# Nanobody variants against a terminase domain protein

The target was a bacterial terminase large subunit gp17-like C-terminal domain-containing protein.

Target sequence: MTWVDIRTAYPNQWLIVEALEAYTDAQSQRILSRIAVIESCGDGGAAMKRYRELHNEYPSRELYFVHTSRQNLDIQERHWLGVRRGAAKVS

Starting nanobody, numbered sequentially: QLQLVESGGGLVQAGGSMRLSCAASRNIKDFGMGWHRQAPGKQRELVAKIEYDFTDYADSVKGRFTISRDNTKNTVYLQMNSLKVEDTAVYYCAAPDLIVYEIYWGQGTQVTVSS

This is the structural model for those sequences.
Amino acid sequence: MTWVDIRTAYPNQWLIVEALEAYTDAQSQRILSRIAVIESCGDGGAAMKRYRELHNEYPSRELYFVHTSRQNLDIQERHWLGVRRGAAKVS
Amino acid sequence: QLQLVESGGGLVQAGGSMRLSCAASRNIKDFGMGWHRQAPGKQRELVAKIEYDFTDYADSVKGRFTISRDNTKNTVYLQMNSLKVEDTAVYYCAAPDLIVYEIYWGQGTQVTVSS
């Protein structure tokens, strides 16, 4: 699925998603071209807890926790030390 | 439209302790909160962050600094123990919105550690 497809199917909720196909562009943005929905979570805290459990168990899977209110994923390869996820842009 | 105001900085002797506070102008439940610092002539670096119940620290401060938050007071804290001269910097509170795209910064508070 694309991000647009996911937002349509899972409106206004926290998800755990996996990048199945992705690349990093010249501006260091991670572009997810094919995405799987792994889990729907009840709130942001539950999503982050579940994400960290999955990342610890499967460190090679490219997982994110993200709210479907985000029109664009805007994933940066750098900023906020630690785990990659849907992130705020540095202005 | 989130305003952050840091407080609690000042002068402290090496080996001493200090607590920084960052008051937010509204609810911070779905915000990441963090402390960055910038020493003279150095780049700004992340010191500590808290997102929901999860914390992370720069290696240089692990075991000495503790970040915490009180969502009922819209406030995040940095407890700094066993302070060293190299901890001297301006400390900035930062808050990325975890749902929408935006990051907010405070104006900073000076921490000076004397030997």

All structures and outcomes were computational predictions, not laboratory measurements.

## 1. Positions 51, 96 and 99

Aspartate in place of the nanobody's Glu51 (CDR2), with isoleucine in place of Pro96 and glycine in place of Ile99 (both CDR3), was predicted to diminish binding. Neither design had a reliable pose, so contacts could not explain why. The starting nanobody remained the template, the best design so far and the basis for further mutations.

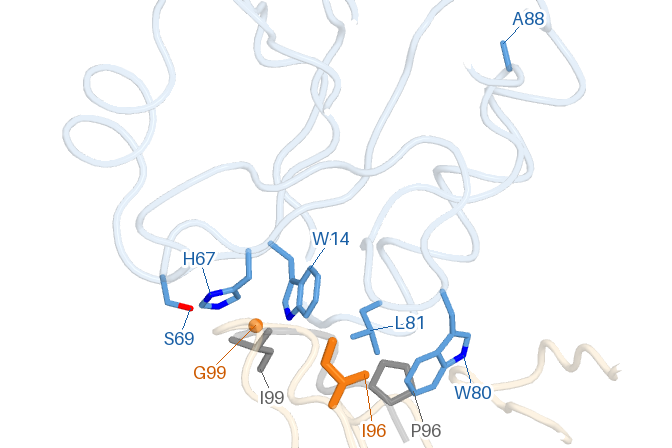
Glycine in place of Ile99 and isoleucine in place of Pro96 (old side chains gray, new orange), with target Trp14, His67 and Trp80 (blue). These views use one predicted model apiece and draw its polar contacts as dashes; some don't hold up in repeat predictions, and the text doesn't count them.

## 2. Positions 98 and 101

In CDR3, isoleucine in place of Leu98 and histidine in place of Tyr101 diminished predicted binding. One moved a branch point and the other shrank a ring, but their target partners were uncertain.

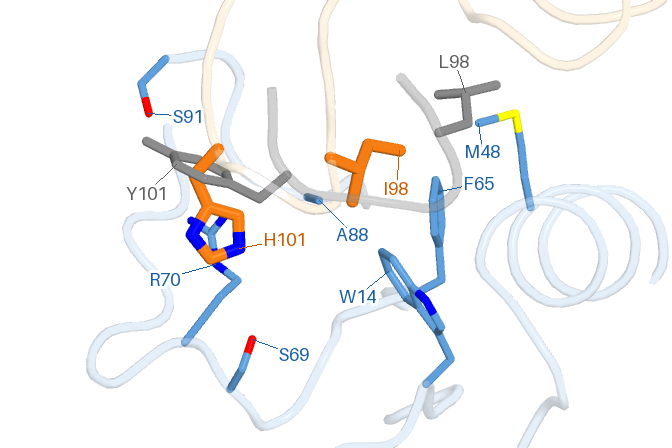
Isoleucine in place of Leu98 and histidine in place of Tyr101, overlaid on the variant's pose with target Trp14, Phe65 and Arg70.

## 3. Positions 52 and 99

With threonine in place of Tyr52 (CDR2) and leucine in place of Ile99, binding was predicted to diminish. An aromatic ring was lost, though no trustworthy pose linked that to the result.

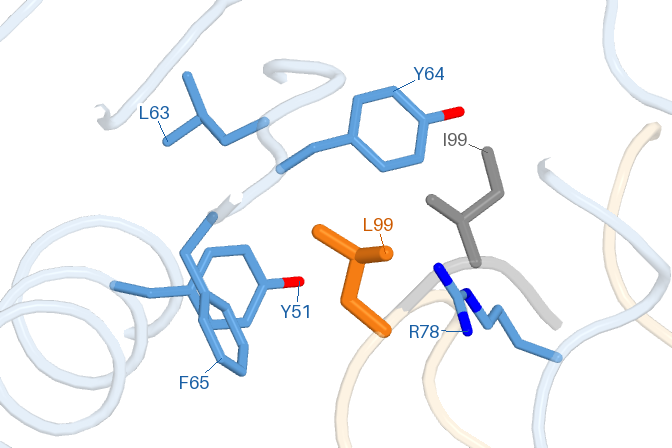
Leucine in place of Ile99, overlaid on the variant's pose with target Tyr51, Tyr64 and Phe65.

## 4. Positions 54 and 100

Leucine in place of both Phe54 (CDR2) and Val100 (CDR3) was predicted to diminish binding. Both sites stayed hydrophobic, and the docking remained too uncertain to interpret.

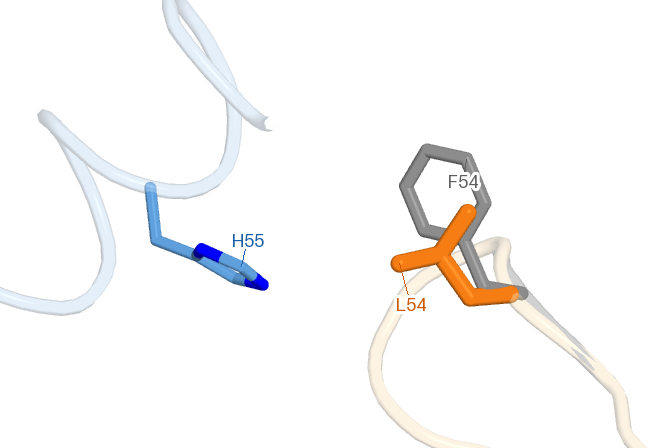
Leucine in place of Phe54, overlaid on the variant's pose with target His55.

## 5. Position 103

Serine in place of Ile103, a small polar side chain late in CDR3, diminished predicted binding. There were no dependable contacts to account for it.

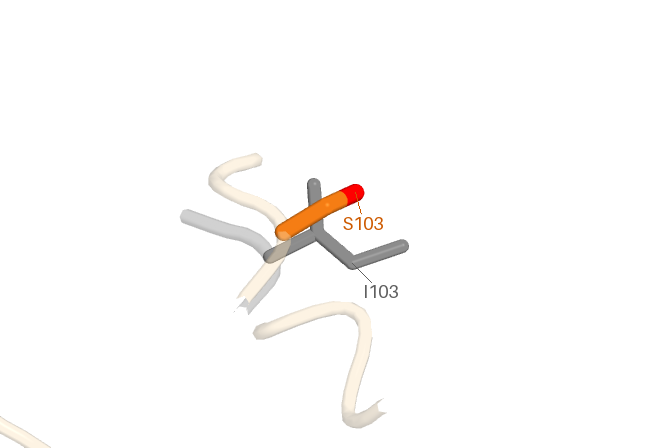
Serine in place of Ile103, overlaid on the variant's pose with no target residue close enough to draw.

## 6. Positions 54 and 99

Histidine in place of Phe54 and glycine in place of Ile99 were predicted to diminish binding. Both reduced hydrophobic surface, but the pose was again unresolved. The starting design was still the template.

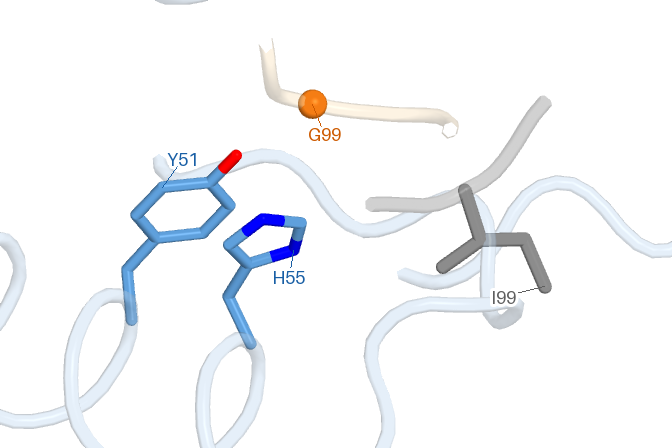
Glycine in place of Ile99, overlaid on the variant's pose with target Tyr51 and His55.

## 7. Positions 52, 96 and 100

Tryptophan in place of Tyr52, leucine in place of Pro96 and tyrosine in place of Val100 were predicted to boost binding greatly. A credible pose emerged. Trp52 lay against target Trp14, Gly44, Gly45, Met48 and Phe65, where helical glycines left room for a flat ring. Leu96 met target Trp80, a suitably hydrophobic partner, and Tyr100 rested on target Ser69.

This packing plausibly settled the pose, although no single mutation could be credited. The variant became the template.

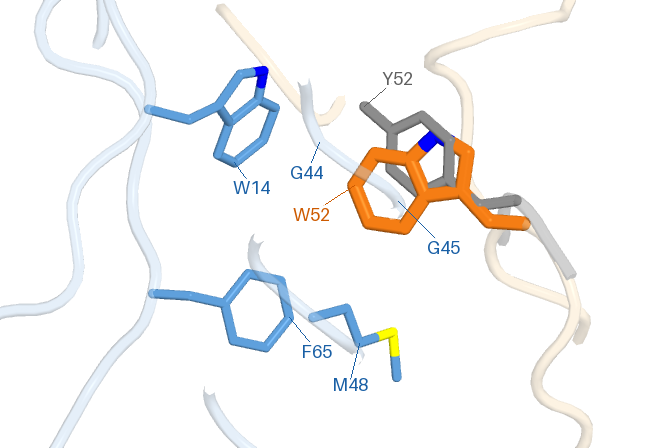
Tryptophan in place of Tyr52, with target Trp14, Gly44, Gly45, Met48 and Phe65.

## 8. Positions 103 and 104

At the end of CDR3, serine in place of Ile103 and glutamate in place of Tyr104 boosted predicted binding. Ile103 had only grazed target Trp80, while Ser103 made no lasting contact, nor did either residue at 104. Elsewhere, nanobody Lys49 came near the similarly charged target Arg85.

These contacts did not explain the gain. Serine alone had fared worse in variant 5, so the glutamate or the altered template presumably mattered. Both mutations were carried forward.

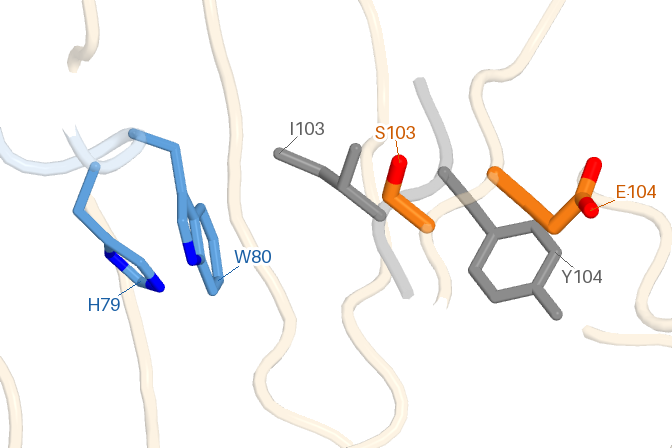
Serine in place of Ile103 and glutamate in place of Tyr104, with target His79 and Trp80.

## 9. Positions 32, 51 and 52

Threonine in place of Gly32 (CDR1), leucine in place of Glu51 and methionine in place of Trp52 were predicted to diminish binding sharply. In the template, Gly32 had brushed target Trp80, Glu51 had leaned on target Met48, and Trp52 had covered the glycine patch. The variant had no reliable pose. Crowding at 32 or loss of the ring could have contributed, and the template was kept.

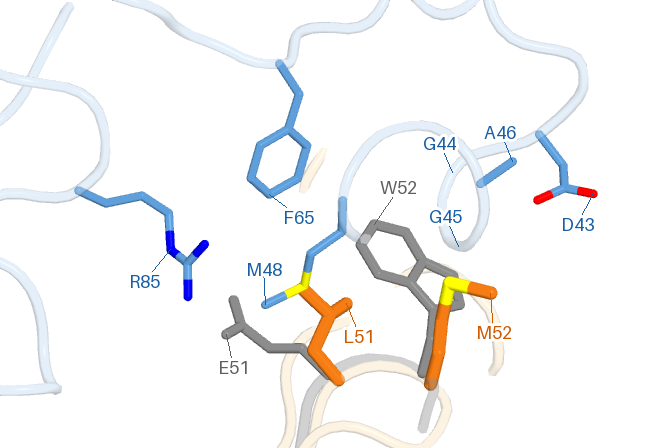
Methionine in place of Trp52 and leucine in place of Glu51, overlaid on the template's pose with target Gly44, Gly45 and Met48.

## 10. Positions 32 and 98

With glutamate in place of Gly32 and tyrosine in place of Leu98, predicted binding diminished greatly. The original residues had made only glancing contact with target Trp80 and Trp14, respectively, yet the docking became uncertain. Perhaps one site lacked room for a larger side chain. Neither mutation was retained.

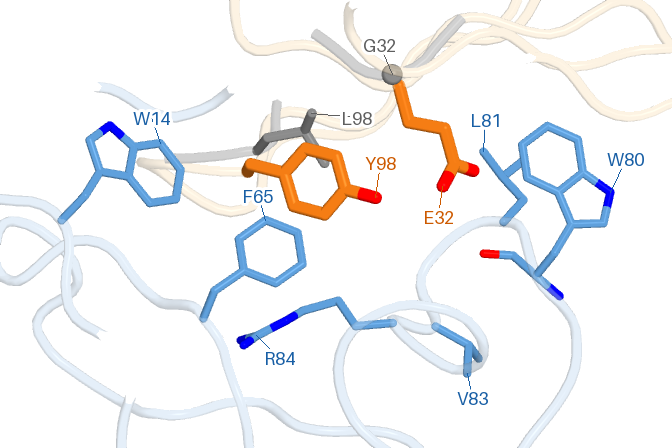
Tyrosine in place of Leu98 and glutamate in place of Gly32, with target Trp14, Phe65 and Trp80.

## 11. Position 98

Threonine in place of Leu98 was predicted to diminish binding severely. Thr98 sat more firmly against target Trp14 than leucine had, but the nanobody shifted and its framework Leu46 lost contact with target Trp80. Leucine may have supported the CDR3 shape in a way that polar, beta-branched threonine could not. It stayed in the template.

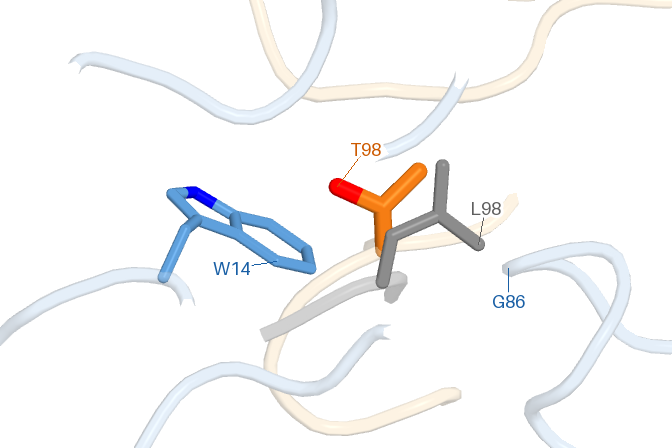
Threonine in place of Leu98, with target Trp14 and Gly86.

## 12. Positions 52, 99 and 100

Asparagine in place of Trp52, glutamine in place of Ile99 and threonine in place of Tyr100 greatly diminished predicted binding. Trp52 had covered the glycine patch, Ile99 had engaged target Trp14 and His67, and Tyr100 had met target Ser69. No convincing pose remained, probably because the polar replacements supplied too little nonpolar surface. The template was unchanged.

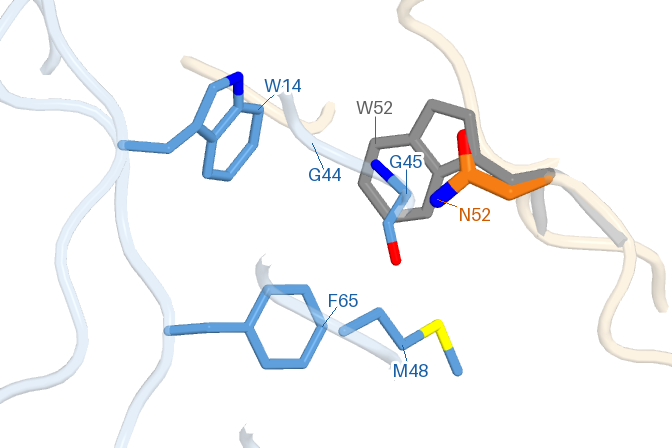
Asparagine in place of Trp52, overlaid on the template's pose with target Trp14, Gly44, Met48 and Phe65.

## 13. Histidine at position 52

Histidine in place of Trp52 was predicted to diminish binding steeply. The smaller ring kept target Gly44 and Met48 but lost Trp14, Gly45 and Phe65. The pose moved, separating nanobody Phe54 from target Lys49. The nanobody's own Lys49 also left target Arg85, but any electrostatic relief apparently could not offset the poorer packing. Histidine was not kept.

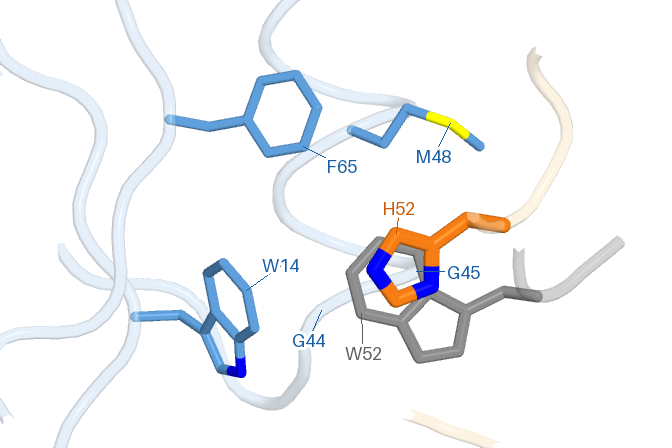
Histidine in place of Trp52, with target Trp14, Gly44, Gly45, Met48 and Phe65.

## 14. Tyrosine at position 52

Tyrosine in place of Trp52, restoring the starting residue, was predicted to boost binding. It gave up target Trp14 and Phe65 but held Gly44, Gly45 and Met48. As the pose adjusted, Ile99 gained a backbone-to-backbone hydrogen bond with target Arg70, and nanobody Lys49 moved away from target Arg85.

Tyrosine seemed large enough to cover both glycines, unlike histidine, while allowing a better seating than tryptophan. This suggested that the gain in variant 7 came from Leu96, Tyr100 or both. The variant became the template.

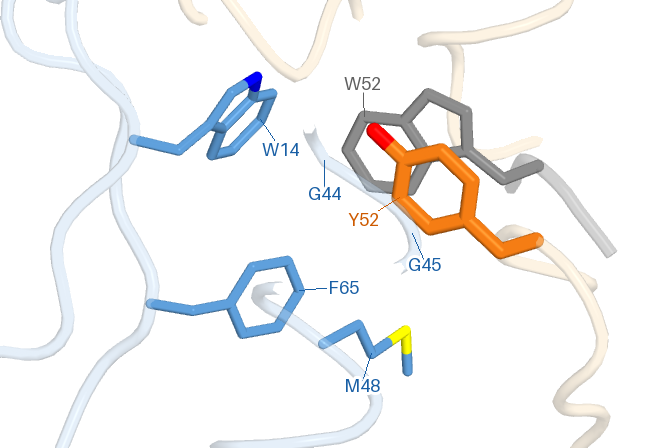
Tyrosine in place of Trp52, with target Trp14, Gly44, Gly45, Met48 and Phe65.

## 15. Positions 30, 52 and 104

Asparagine in place of Asp30 (CDR1), tryptophan in place of Tyr52 and tyrosine in place of Glu104 diminished predicted binding. Position 30 lost its faint contacts with target Trp14 and Gly44, and position 104 still had no steady partner. Trp52 regained target Trp14 and Phe65, but the pose shifted and nanobody Leu46 parted from target Trp80. This fitted a preference for Tyr52, although the other mutations could have contributed. The template stood.

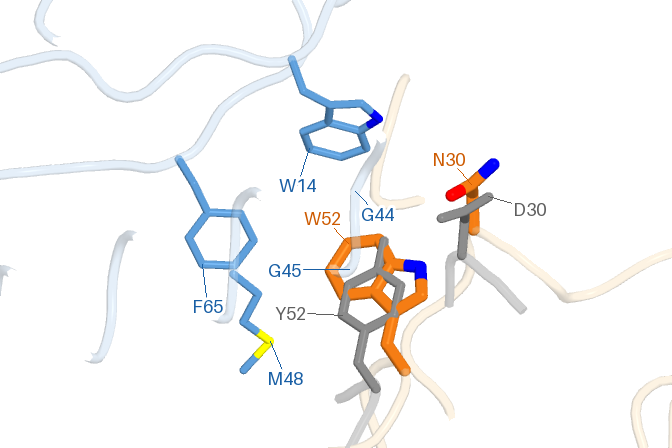
Tryptophan in place of Tyr52 and asparagine in place of Asp30, with target Trp14, Gly44, Met48 and Phe65.

## 16. Positions 52 and 54

With methionine in place of Tyr52 and tyrosine in place of Phe54, binding was predicted to diminish greatly. Tyr52 had covered the glycines and Phe54 had lain along target Met48, Lys49 and Arg52, whereas the variant could not be placed reliably. As in variant 9, flexible methionine may have been a poor substitute for a ring, though the added hydroxyl at 54 was not tested alone. Neither mutation was kept.

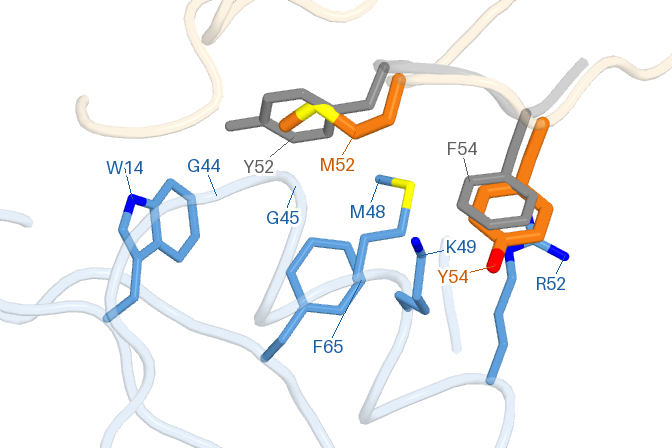
Methionine in place of Tyr52 and tyrosine in place of Phe54, with target Gly45, Met48, Lys49 and Arg52.

## 17. Positions 52 and 103

Leucine in place of Tyr52 and histidine in place of Ser103 sharply diminished predicted binding. Tyr52 had lain on the target helix and Ser103 had skimmed target Val83, but the pose now became indeterminate. Hydrophobicity without a ring may have been insufficient at 52, or histidine too bulky at 103. The template was retained.

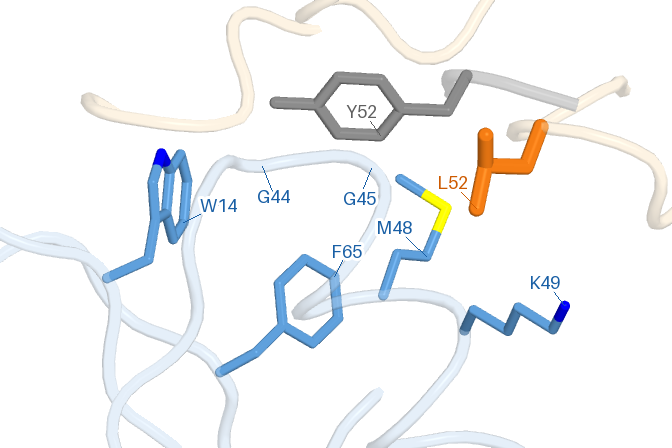
Leucine in place of Tyr52, with target Gly44, Gly45 and Met48.

## What the predictions favored

The best design overall was variant 14: QLQLVESGGGLVQAGGSMRLSCAASRNIKDFGMGWHRQAPGKQRELVAKIEYDFTDYADSVKGRFTISRDNTKNTVYLQMNSLKVEDTAVYYCAALDLIYYESEWGQGTQVTVSS

It carried leucine in place of Pro96, tyrosine in place of Val100, serine in place of Ile103 and glutamate in place of Tyr104. Its interface was confidently modelled, and its predicted binding far exceeded that of the start.

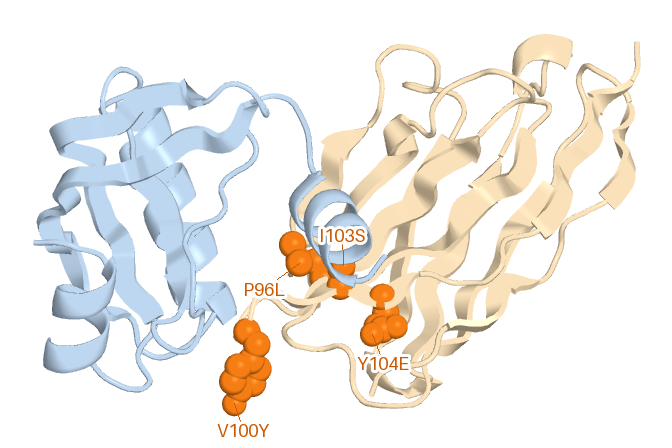
The whole complex, with the target pale blue, the nanobody pale orange and side chains differing from the start as orange spheres.

In CDR2, the predictions favored aromatic rings against the target helix: tyrosine at 52 over Gly44, Gly45 and Met48, and phenylalanine at 54 beside it. Target Trp80 formed another hub, surrounded by nanobody His36, Leu46, Lys49 and hydrophobic Leu96, with a hydrogen bond from Glu51.

In CDR3, the favored design placed nonpolar Ile99 against target Trp14 and His67, with its backbone bonded to Arg70. The rings of Tyr100, Tyr101 and framework Trp105 met target Ser69, Arg70 and Arg84, respectively. Polar Ser103 and Glu104 were favored as a pair despite scant contact.

The predictions argued against histidine at 52 and threonine at 98. Less certainly, because other mutations came with them, they disfavored nonaromatic residues at 52 and replacements for Gly32, Glu51, Phe54 or Ile99. Preserving the overall pose appeared to matter more than maximizing any one residue's contacts.